# Reading a Nanobody Interface One Swap at a Time

Target, the DUF1499 domain-containing protein from a Paracoccaceae bacterium: MGMDTSGQGMKSMTFWFLAILVLGVMAYIRHAPSDPTQWHVPIFVTENATYAGGAERFVAGDPGTLMQKLDQIIQSEPRSTQIAGQSEDGHVTYVVRTRWMGYPDYVTVQSAQNGIQIYSRLWFGKSDLGVNANRLDRWIAQLN

Starting binder, a nanobody: EVQLVESGGGLVQAGGSLRLSCVASGITSLSKSMAWYRQPPGNERDWVATIDGDTTFYADSVKGRFTVSRDNAKNTLYLQMNSLEPEDTATYYCWDFKNAIWGQGTLVTVSS

This is the structural model for those sequences.
Amino acid sequence: MGMDTSGQGMKSMTFWFLAILVLGVMAYIRHAPSDPTQWHVPIFVTENATYAGGAERFVAGDPGTLMQKLDQIIQSEPRSTQIAGQSEDGHVTYVVRTRWMGYPDYVTVQSAQNGIQIYSRLWFGKSDLGVNANRLDRWIAQLN
Amino acid sequence: EVQLVESGGGLVQAGGSLRLSCVASGITSLSKSMAWYRQPPGNERDWVATIDGDTTFYADSVKGRFTVSRDNAKNTLYLQMNSLEPEDTATYYCWDFKNAIWGQGTLVTVSS
């Protein structure tokens, strides 16, 4: 049985406690500062790789052109914000947040001698459920 | 053609200090974002410090001991290394993010 008065009073109190806890966690995640000193560090990506919490990609081509094109693509991504650096300077970091919980993923793009290096990784949790890899592959498909 | 040439490396006693220079040629001004990396013997190249305009960033292992700076009039990037430890022994490289080039490196050896 779902809804009754006395048993539902205790279940309702528990529900509100859990709801407040979830809202508190969501607020914390959405308001947690993006500290550039933690995320805007140089990367060294020579090969494509996918991890439980992120992905690395190398894209061959002219670094200046690729940096500029990718910046336009990332700036168009919903819930993305540039937090440090500039694409024209060859090193830039963005935060991209998930739609419902606002989980931040950090994306760093860096020039290389014959292309660009891209590292996207989660801030919170053990697994991104493939989100970072799929996002990078979707973006890279647009560089053509 | 853009070229980076590091200098200032050498042998120094633990606790000592050393100042590295990276002179850029083939450009009218240093790139806004530049970095120092180092490669310890037998190990991979590790990031040390970055300067992005007037903002500086440091690896935890060197924070408080190393200072990156620039002199745009001389097209020169500097790394001031203080309180050197034997673990700082490495070849130090300058990196230009915009031009995507490395310098040739300068060897720093810290003796105990």

The target chain shown may be only one domain of the full protein. Residues in both chains are numbered sequentially from the first letter shown, so the nanobody numbers do not follow an antibody numbering scheme.

The site on the target combines several kinds of surface. The loop from H40 to F44 is largely greasy, with P42 near its middle. E88 and D89, at the end of a helix, supply negative charge. G90 and H91 follow in a strand, and a neighbouring strand carries Q110, S111 and A112, leading to Q113.

In the starting design, the binder's framework residues Y37 and W47 packed against the target's P42, and W47 also covered V41. From CDR1, K32 formed a salt bridge with D89. In CDR2, F57 lay on T37, while D52 sat uncomfortably near D89, which has the same charge. CDR3 supplied much of the rest: W95 on S111 and A112, F97 across P42, G90, H91 and Q110, K98 paired with D89, and A100 against A112. Framework residue W102 packed on Q113.

Both the structures and the binding outcomes described here were computed from predicted complexes, not measured in a laboratory. Each step was compared with the working design, meaning the best one so far.

## Step 1: K98->S

K98 sits in the binder's CDR3. Its backbone formed a hydrogen bond with the backbone of the target's D89, and its side chain brought a positive charge to an acidic neighbourhood.

The swap ranked worse, so the working design stayed as it was. The position of S98 was too uncertain in the model for its contacts to be read. Serine has a backbone too, so the loss of lysine's positive charge near E88 and D89 is the likelier reason.

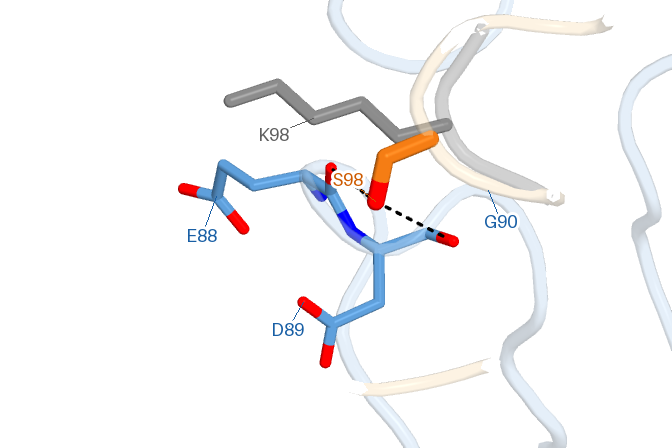
Close-up of K98->S, with the old side chain in gray, the new one in orange and the target's E88, D89 and G90 in blue. Throughout, dashed lines are the polar contacts of just the one model drawn; a bond that most other predictions lack is treated as absent in the text.

## Step 2: N99->Y

N99, the next residue along CDR3, had no lasting contact with the target. The swap replaced a small polar side chain with a large aromatic one.

Predicted binding was improved, and Y99 was carried forward. Y99 itself made no steady contact either. The changes appeared in CDR2, where the D52 side chain now hydrogen-bonded to the target's H40 and to the backbone of G85. The contacts do not show how Y99 would have caused this, so the reason remains open.

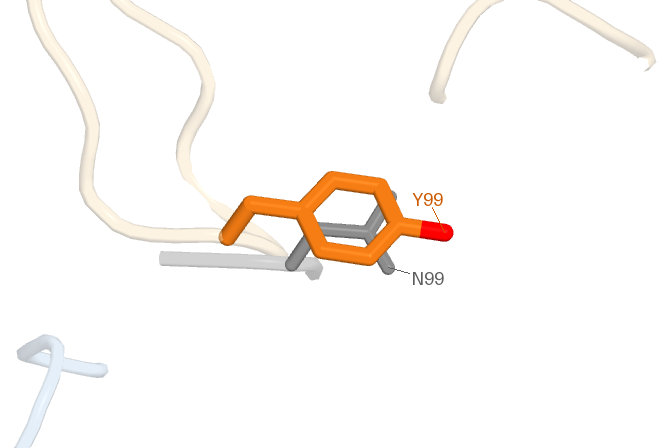
Close-up of N99->Y, with no target residue close enough to be drawn.

## Step 3: D52->E

D52, in CDR2, held those hydrogen bonds to H40 and the G85 backbone, but remained close to the like-charged D89. Glutamate keeps the negative charge on a side chain one carbon longer.

The swap was computed to be favorable, and E52 joined the working design. E52 hydrogen-bonded to both H40 and H91 and packed on H40. The bond to G85 was gone, and so was the close approach to D89. A plausible reason is that the longer acid could serve two histidines, which pair well with a negative charge.

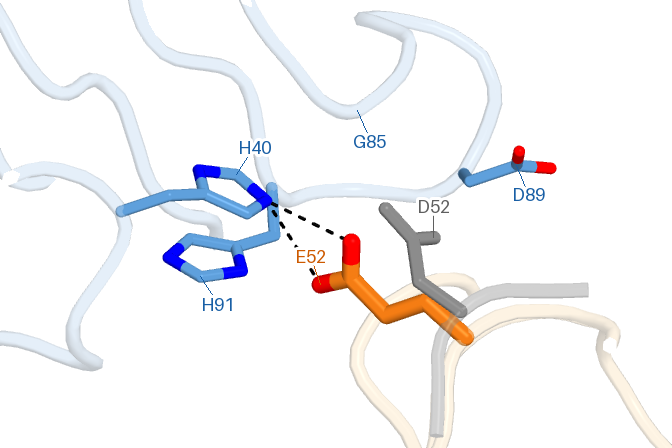
Close-up of D52->E, with the target's H40, G85, D89 and H91.

## Step 4: E52->Q

This swap tested the same position again. E52 was bonded to the target's H40 and H91, and glutamine is nearly the same size but carries no charge.

The swap was predicted to weaken binding by a large margin, and E52 was kept. Q52 could not be placed reliably, so its contacts say little. Because size hardly changed, the missing negative charge beside the two histidines is the likely cause.

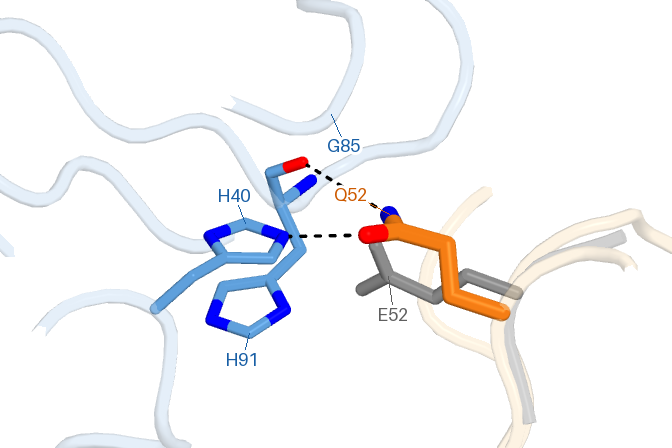
Close-up of E52->Q, with the target's H40, G85 and H91.

## Step 5: A100->V

A100, late in CDR3, packed its small side chain against the target's A112. Valine is also greasy, but bulkier.

The swap ranked worse and was not kept. V100 actually touched more of the target, packing on P63, A112 and Q113, yet the backbone pairing between K98 and D89 disappeared. The extra bulk may have disturbed the fit of the CDR3 loop, costing more than the added contact returned.

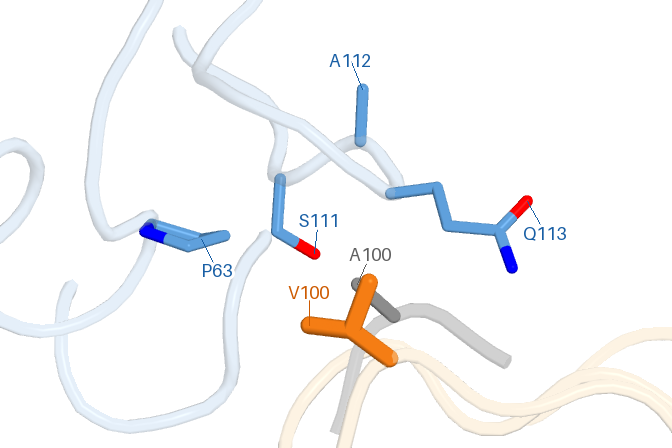
Close-up of A100->V, with the target's P63, S111, A112 and Q113.

## Step 6: F57->I and F97->S

Two swaps were made together. F57, in CDR2, packed on the target's T37 and H40. F97, in CDR3, covered P42, G90, H91 and Q110, while its backbone hydrogen-bonded to S111.

The pair was predicted to destabilize the complex severely, and neither swap was kept. I57 only grazed H40 and V41. S97 kept the backbone bond and its packing on G90, and W95 now packed on S111. Together the swaps gave up a good deal of aromatic contact, which may explain the drop, but this step cannot say which one mattered more.

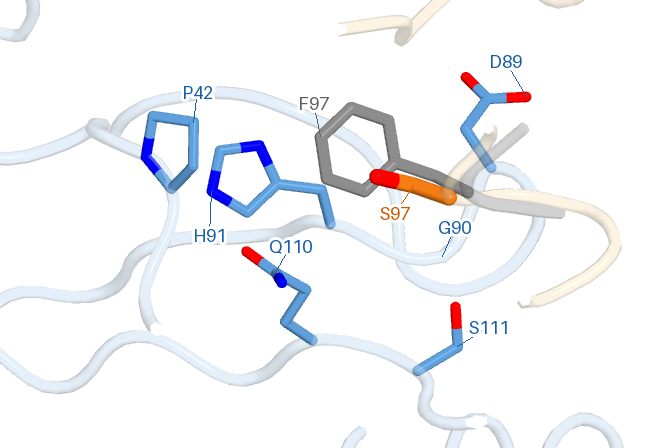
Close-up of F97->S, with the target's P42, D89, G90, H91, Q110 and S111.

## Step 7: S33->D and F57->R

S33, in CDR1, made only slight contact with the target's D89. F57 was still packed on T37 and H40. The swaps introduced a negative charge at the first position and a positive one at the second.

This combination ranked far worse, leaving the working design unchanged. Neither new side chain had a dependable position in the model. An aspartate so near D89 would be expected to meet repulsion, though the share owed to R57 cannot be separated out.

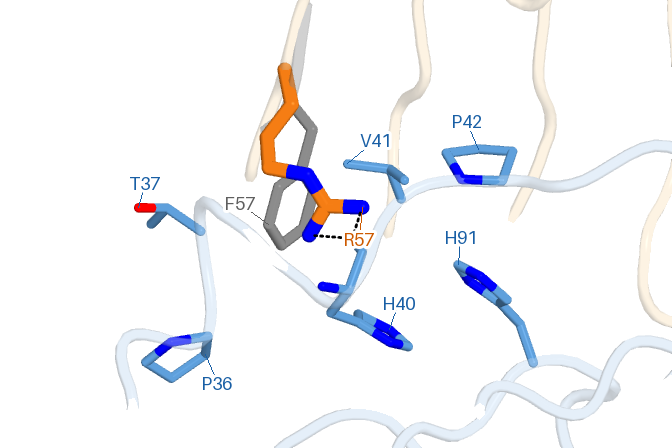
Close-up of F57->R, with the target's P36, T37, H40, V41, P42 and H91.

## Step 8: S33->G and A100->K

S33 again had its light touch on D89, and A100 its snug contact with A112. Glycine removed one side chain, while lysine put a long, charged one in place of a methyl group.

Predicted binding was sharply reduced, and both original residues stayed. Neither replacement could be located with confidence. A long charged chain seems poorly suited to a spot facing a small alanine, but the two swaps were not tested apart.

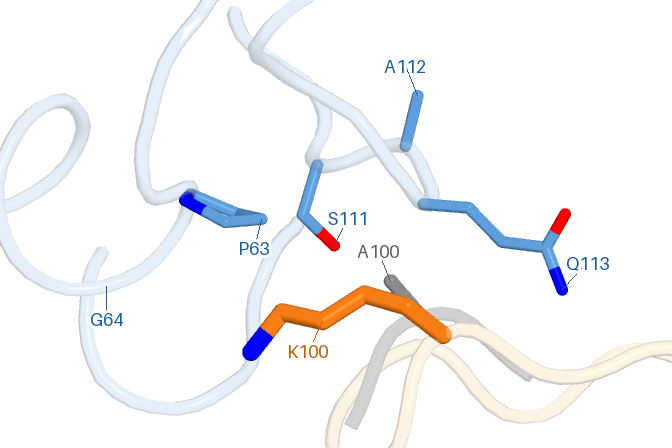
Close-up of A100->K, with the target's P63, G64, S111, A112 and Q113.

## Step 9: W95->Y

W95, near the start of CDR3, packed on the target's A112. Tyrosine keeps an aromatic ring, but is smaller and adds a hydroxyl group.

The swap was predicted to strengthen binding, and Y95 entered the working design. Y95 made only light contact with Q110 and S111, while the backbone of A100 gained a hydrogen bond to Q113. A smaller, more polar ring may suit this polar stretch better, although such modest contacts explain the gain only in part.

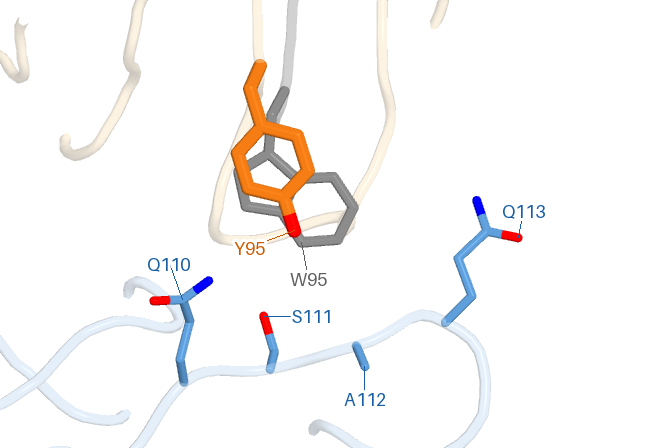
Close-up of W95->Y, with the target's Q110, S111, A112 and Q113.

## Step 10: K98->S

The swap from the first step was tried again, now on a changed background. K98 still shared its backbone pairing with the target's D89.

It was computed to be unfavorable, and K98 stayed. This time the model was clearer: the S98 side chain hydrogen-bonded to the D89 backbone, and S33 packed on D89. These contacts apparently did not make up for the loss of a positive charge near the acidic residues, the same explanation that fits the first attempt.

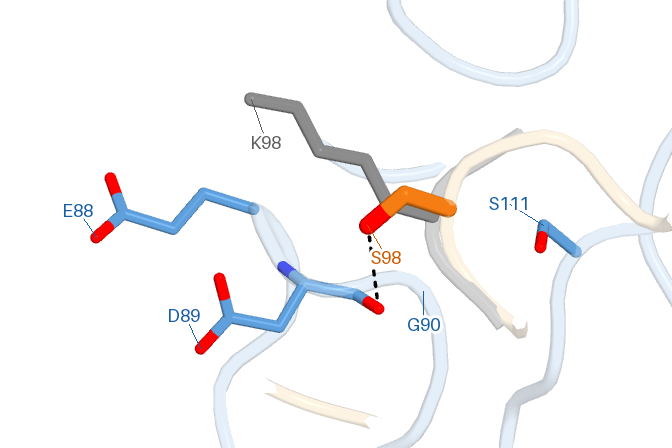
Close-up of K98->S in the updated design, with the target's E88, D89, G90 and S111.

## Step 11: F97->W

F97 lay across the target's P42, G90, H91 and Q110. Tryptophan is aromatic too, but considerably larger.

The swap ranked far worse, and F97 was retained. W97 had no trustworthy position in the model. Since aromatic character was preserved, excess size is the most likely problem.

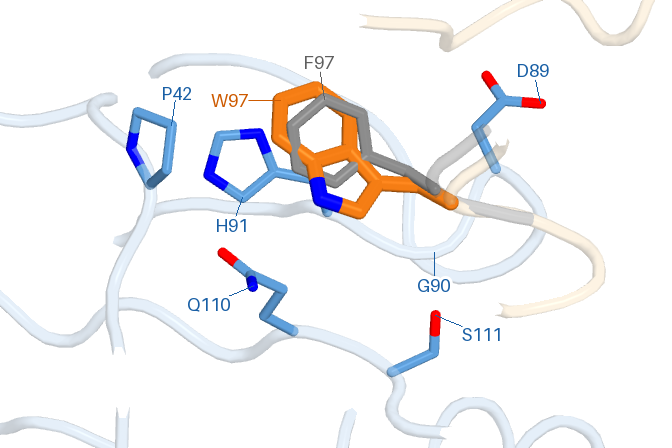
Close-up of F97->W, with the target's P42, D89, G90, H91, Q110 and S111.

## Step 12: T50->L and F57->S

Both swaps fell in CDR2. T50 just grazed the target's P42, while F57 packed on P36, T37 and H40. One position became greasier, the other smaller and more polar.

Together they were predicted to stabilize the complex, and both were carried forward. L50 packed on P42 and H91, whereas S57 had no steady contact. Framework residue Y37 now packed on I43 and F44 and hydrogen-bonded to the I43 backbone; the A100 backbone bond to Q113 was lost. Greasy contact between L50 and P42 is a reasonable explanation, but the two swaps were never separated.

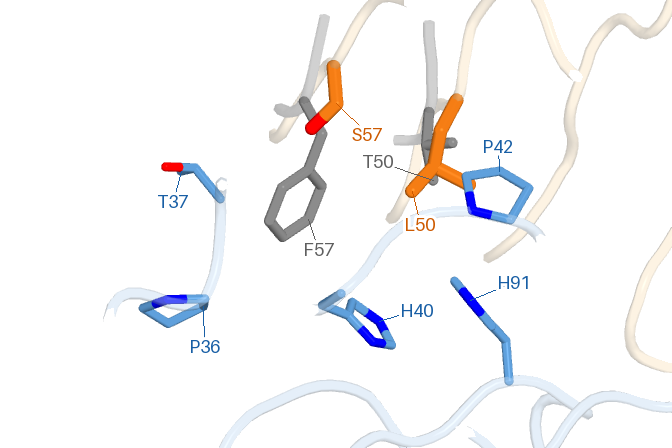
Close-up of T50->L and F57->S, with the target's P36, T37, H40, P42 and H91.

## Step 13: Y95->L and A100->F

By now the Y95 side chain hydrogen-bonded to both the side chain and the backbone of the target's S111. A100 still packed on A112. Leucine removed the hydroxyl group, and phenylalanine added a large ring.

The pair was predicted to weaken binding greatly, so the working design did not change. L95 merely brushed Q110. F100 packed on P63, S111 and A112, but the K98 pairing with D89 was lost, as it had been with V100. Lost hydrogen bonds and added bulk could both have contributed, in unknown proportions.

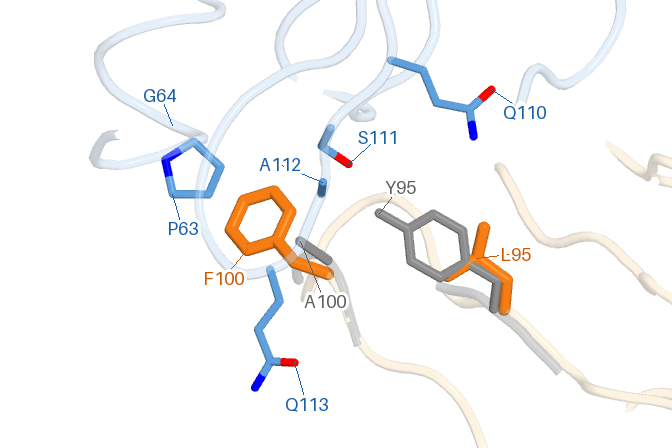
Close-up of A100->F and Y95->L, with the target's P63, G64, Q110, S111, A112 and Q113.

## Step 14: L50->Y and F97->E

L50 packed on the target's P42 and H91. F97 covered P42, G90, H91 and Q110, with its backbone bonded to S111. Both swaps brought in side chains able to hydrogen-bond.

The result ranked worse, and neither was kept. Y50 and E97 each hydrogen-bonded to H91, and the backbone bond to S111 survived. However, E52 lost its own bond to H91, Y37 no longer packed on I43, and residue 97 no longer covered P42 or G90. The new polar contacts may simply have replaced useful ones, with no way to divide the blame.

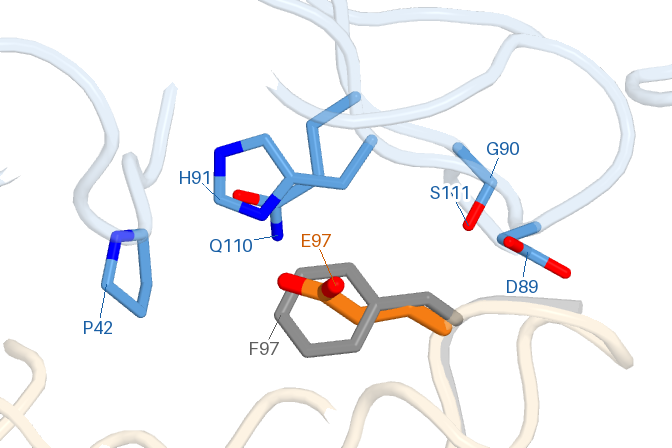
Close-up of F97->E, with the target's P42, D89, G90, H91, Q110 and S111.

## Step 15: F97->S

Here F97->S was made alone. The phenylalanine had its usual broad contact with P42, G90, H91 and Q110, plus the backbone bond to S111.

Predicted binding was essentially unchanged, and the working design kept F97. The S97 side chain hydrogen-bonded to the D89 backbone, and the residue still packed on G90 and held its backbone bond to S111. Nearby, A35 packed on P42, Y95 on Q110 and K98 on D89. These gains may have offset the lost aromatic contact.

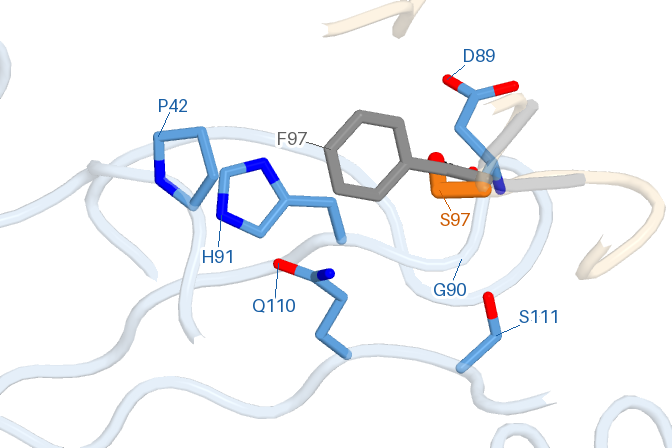
Close-up of F97->S, with the target's P42, D89, G90, H91, Q110 and S111.

## Step 16: S33->G and F97->G

S33 made its slight contact with D89, and F97 its broad one across the site. Both became glycine, which has no side chain beyond a hydrogen.

The double swap was computed to be unfavorable and was dropped. G33 touched nothing steadily, and G97 kept only its backbone bond to S111. A100 gained packing on S111, but L50 lost H91 and Y95 lost its bond to the S111 side chain. The lost side-chain contact fits the result, though the pair hides each swap's share.

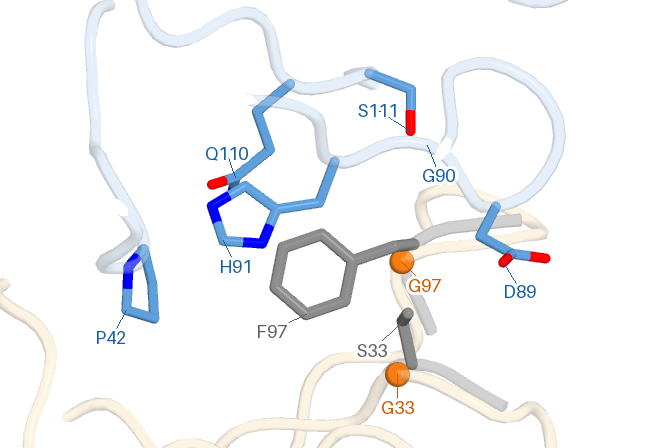
Close-up of F97->G and S33->G, with the target's P42, D89, G90, H91, Q110 and S111.

## Step 17: F97->I

F97 was again in its familiar place on P42, G90, H91 and Q110. Isoleucine is greasy, but smaller and not aromatic.

This swap ranked worse, and F97 remained. I97 kept G90, H91, Q110 and the backbone bond to S111, but lost P42. K32 regained a salt bridge with D89, while Y95 lost its bond to the S111 side chain. Unlike serine, isoleucine has no polar side-chain group with which to make up for the missing ring.

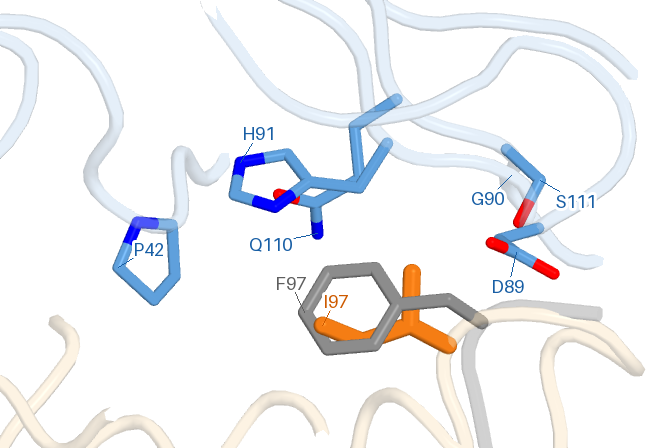
Close-up of F97->I, with the target's P42, D89, G90, H91, Q110 and S111.

## The final design

The best design overall was the one reached at step 12. It carries N99->Y, D52->E, W95->Y, T50->L and F57->S, and ranked far better than the starting design. Whether it truly binds is unknown.

Final binder: EVQLVESGGGLVQAGGSLRLSCVASGITSLSKSMAWYRQPPGNERDWVALIEGDTTSYADSVKGRFTVSRDNAKNTLYLQMNSLEPEDTATYYCYDFKYAIWGQGTLVTVSS

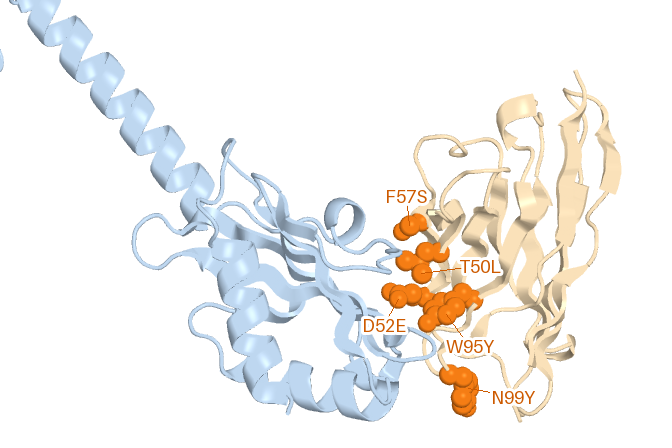
The whole final complex, with the target in pale blue, the binder in pale orange and the side chains that differ from the start as orange spheres.

## What this target wants from a binder

The predictions favor a long, negatively charged side chain at position 52, facing the target's H40 and H91. Glutamate ranked above aspartate, and neutral glutamine fell far behind. Near E88 and D89 they favor the opposite charge: K98 outranked serine on two backgrounds.

Around P42, they favor greasy contact from the binder's Y37, W47 and L50. The support for L50 is shared with S57, since the two arrived together. At position 97, phenylalanine fits well, and serine did about equally well in the final background. Tryptophan and isoleucine are better avoided; glutamate and glycine also fared poorly, but only in pairs.

Beside S111, tyrosine at position 95 was preferred to tryptophan and can hydrogen-bond there. Leucine was tried only alongside another swap. Next to A112, position 100 should stay small: valine alone ranked worse, and lysine and phenylalanine each appeared in pairs that did far worse.

Some lessons are less certain. Y99 helped in the predictions without touching the target. Replacements for S33 were tested only in losing pairs, so that position is unresolved, although a negative charge close to D89 is a sensible thing to avoid.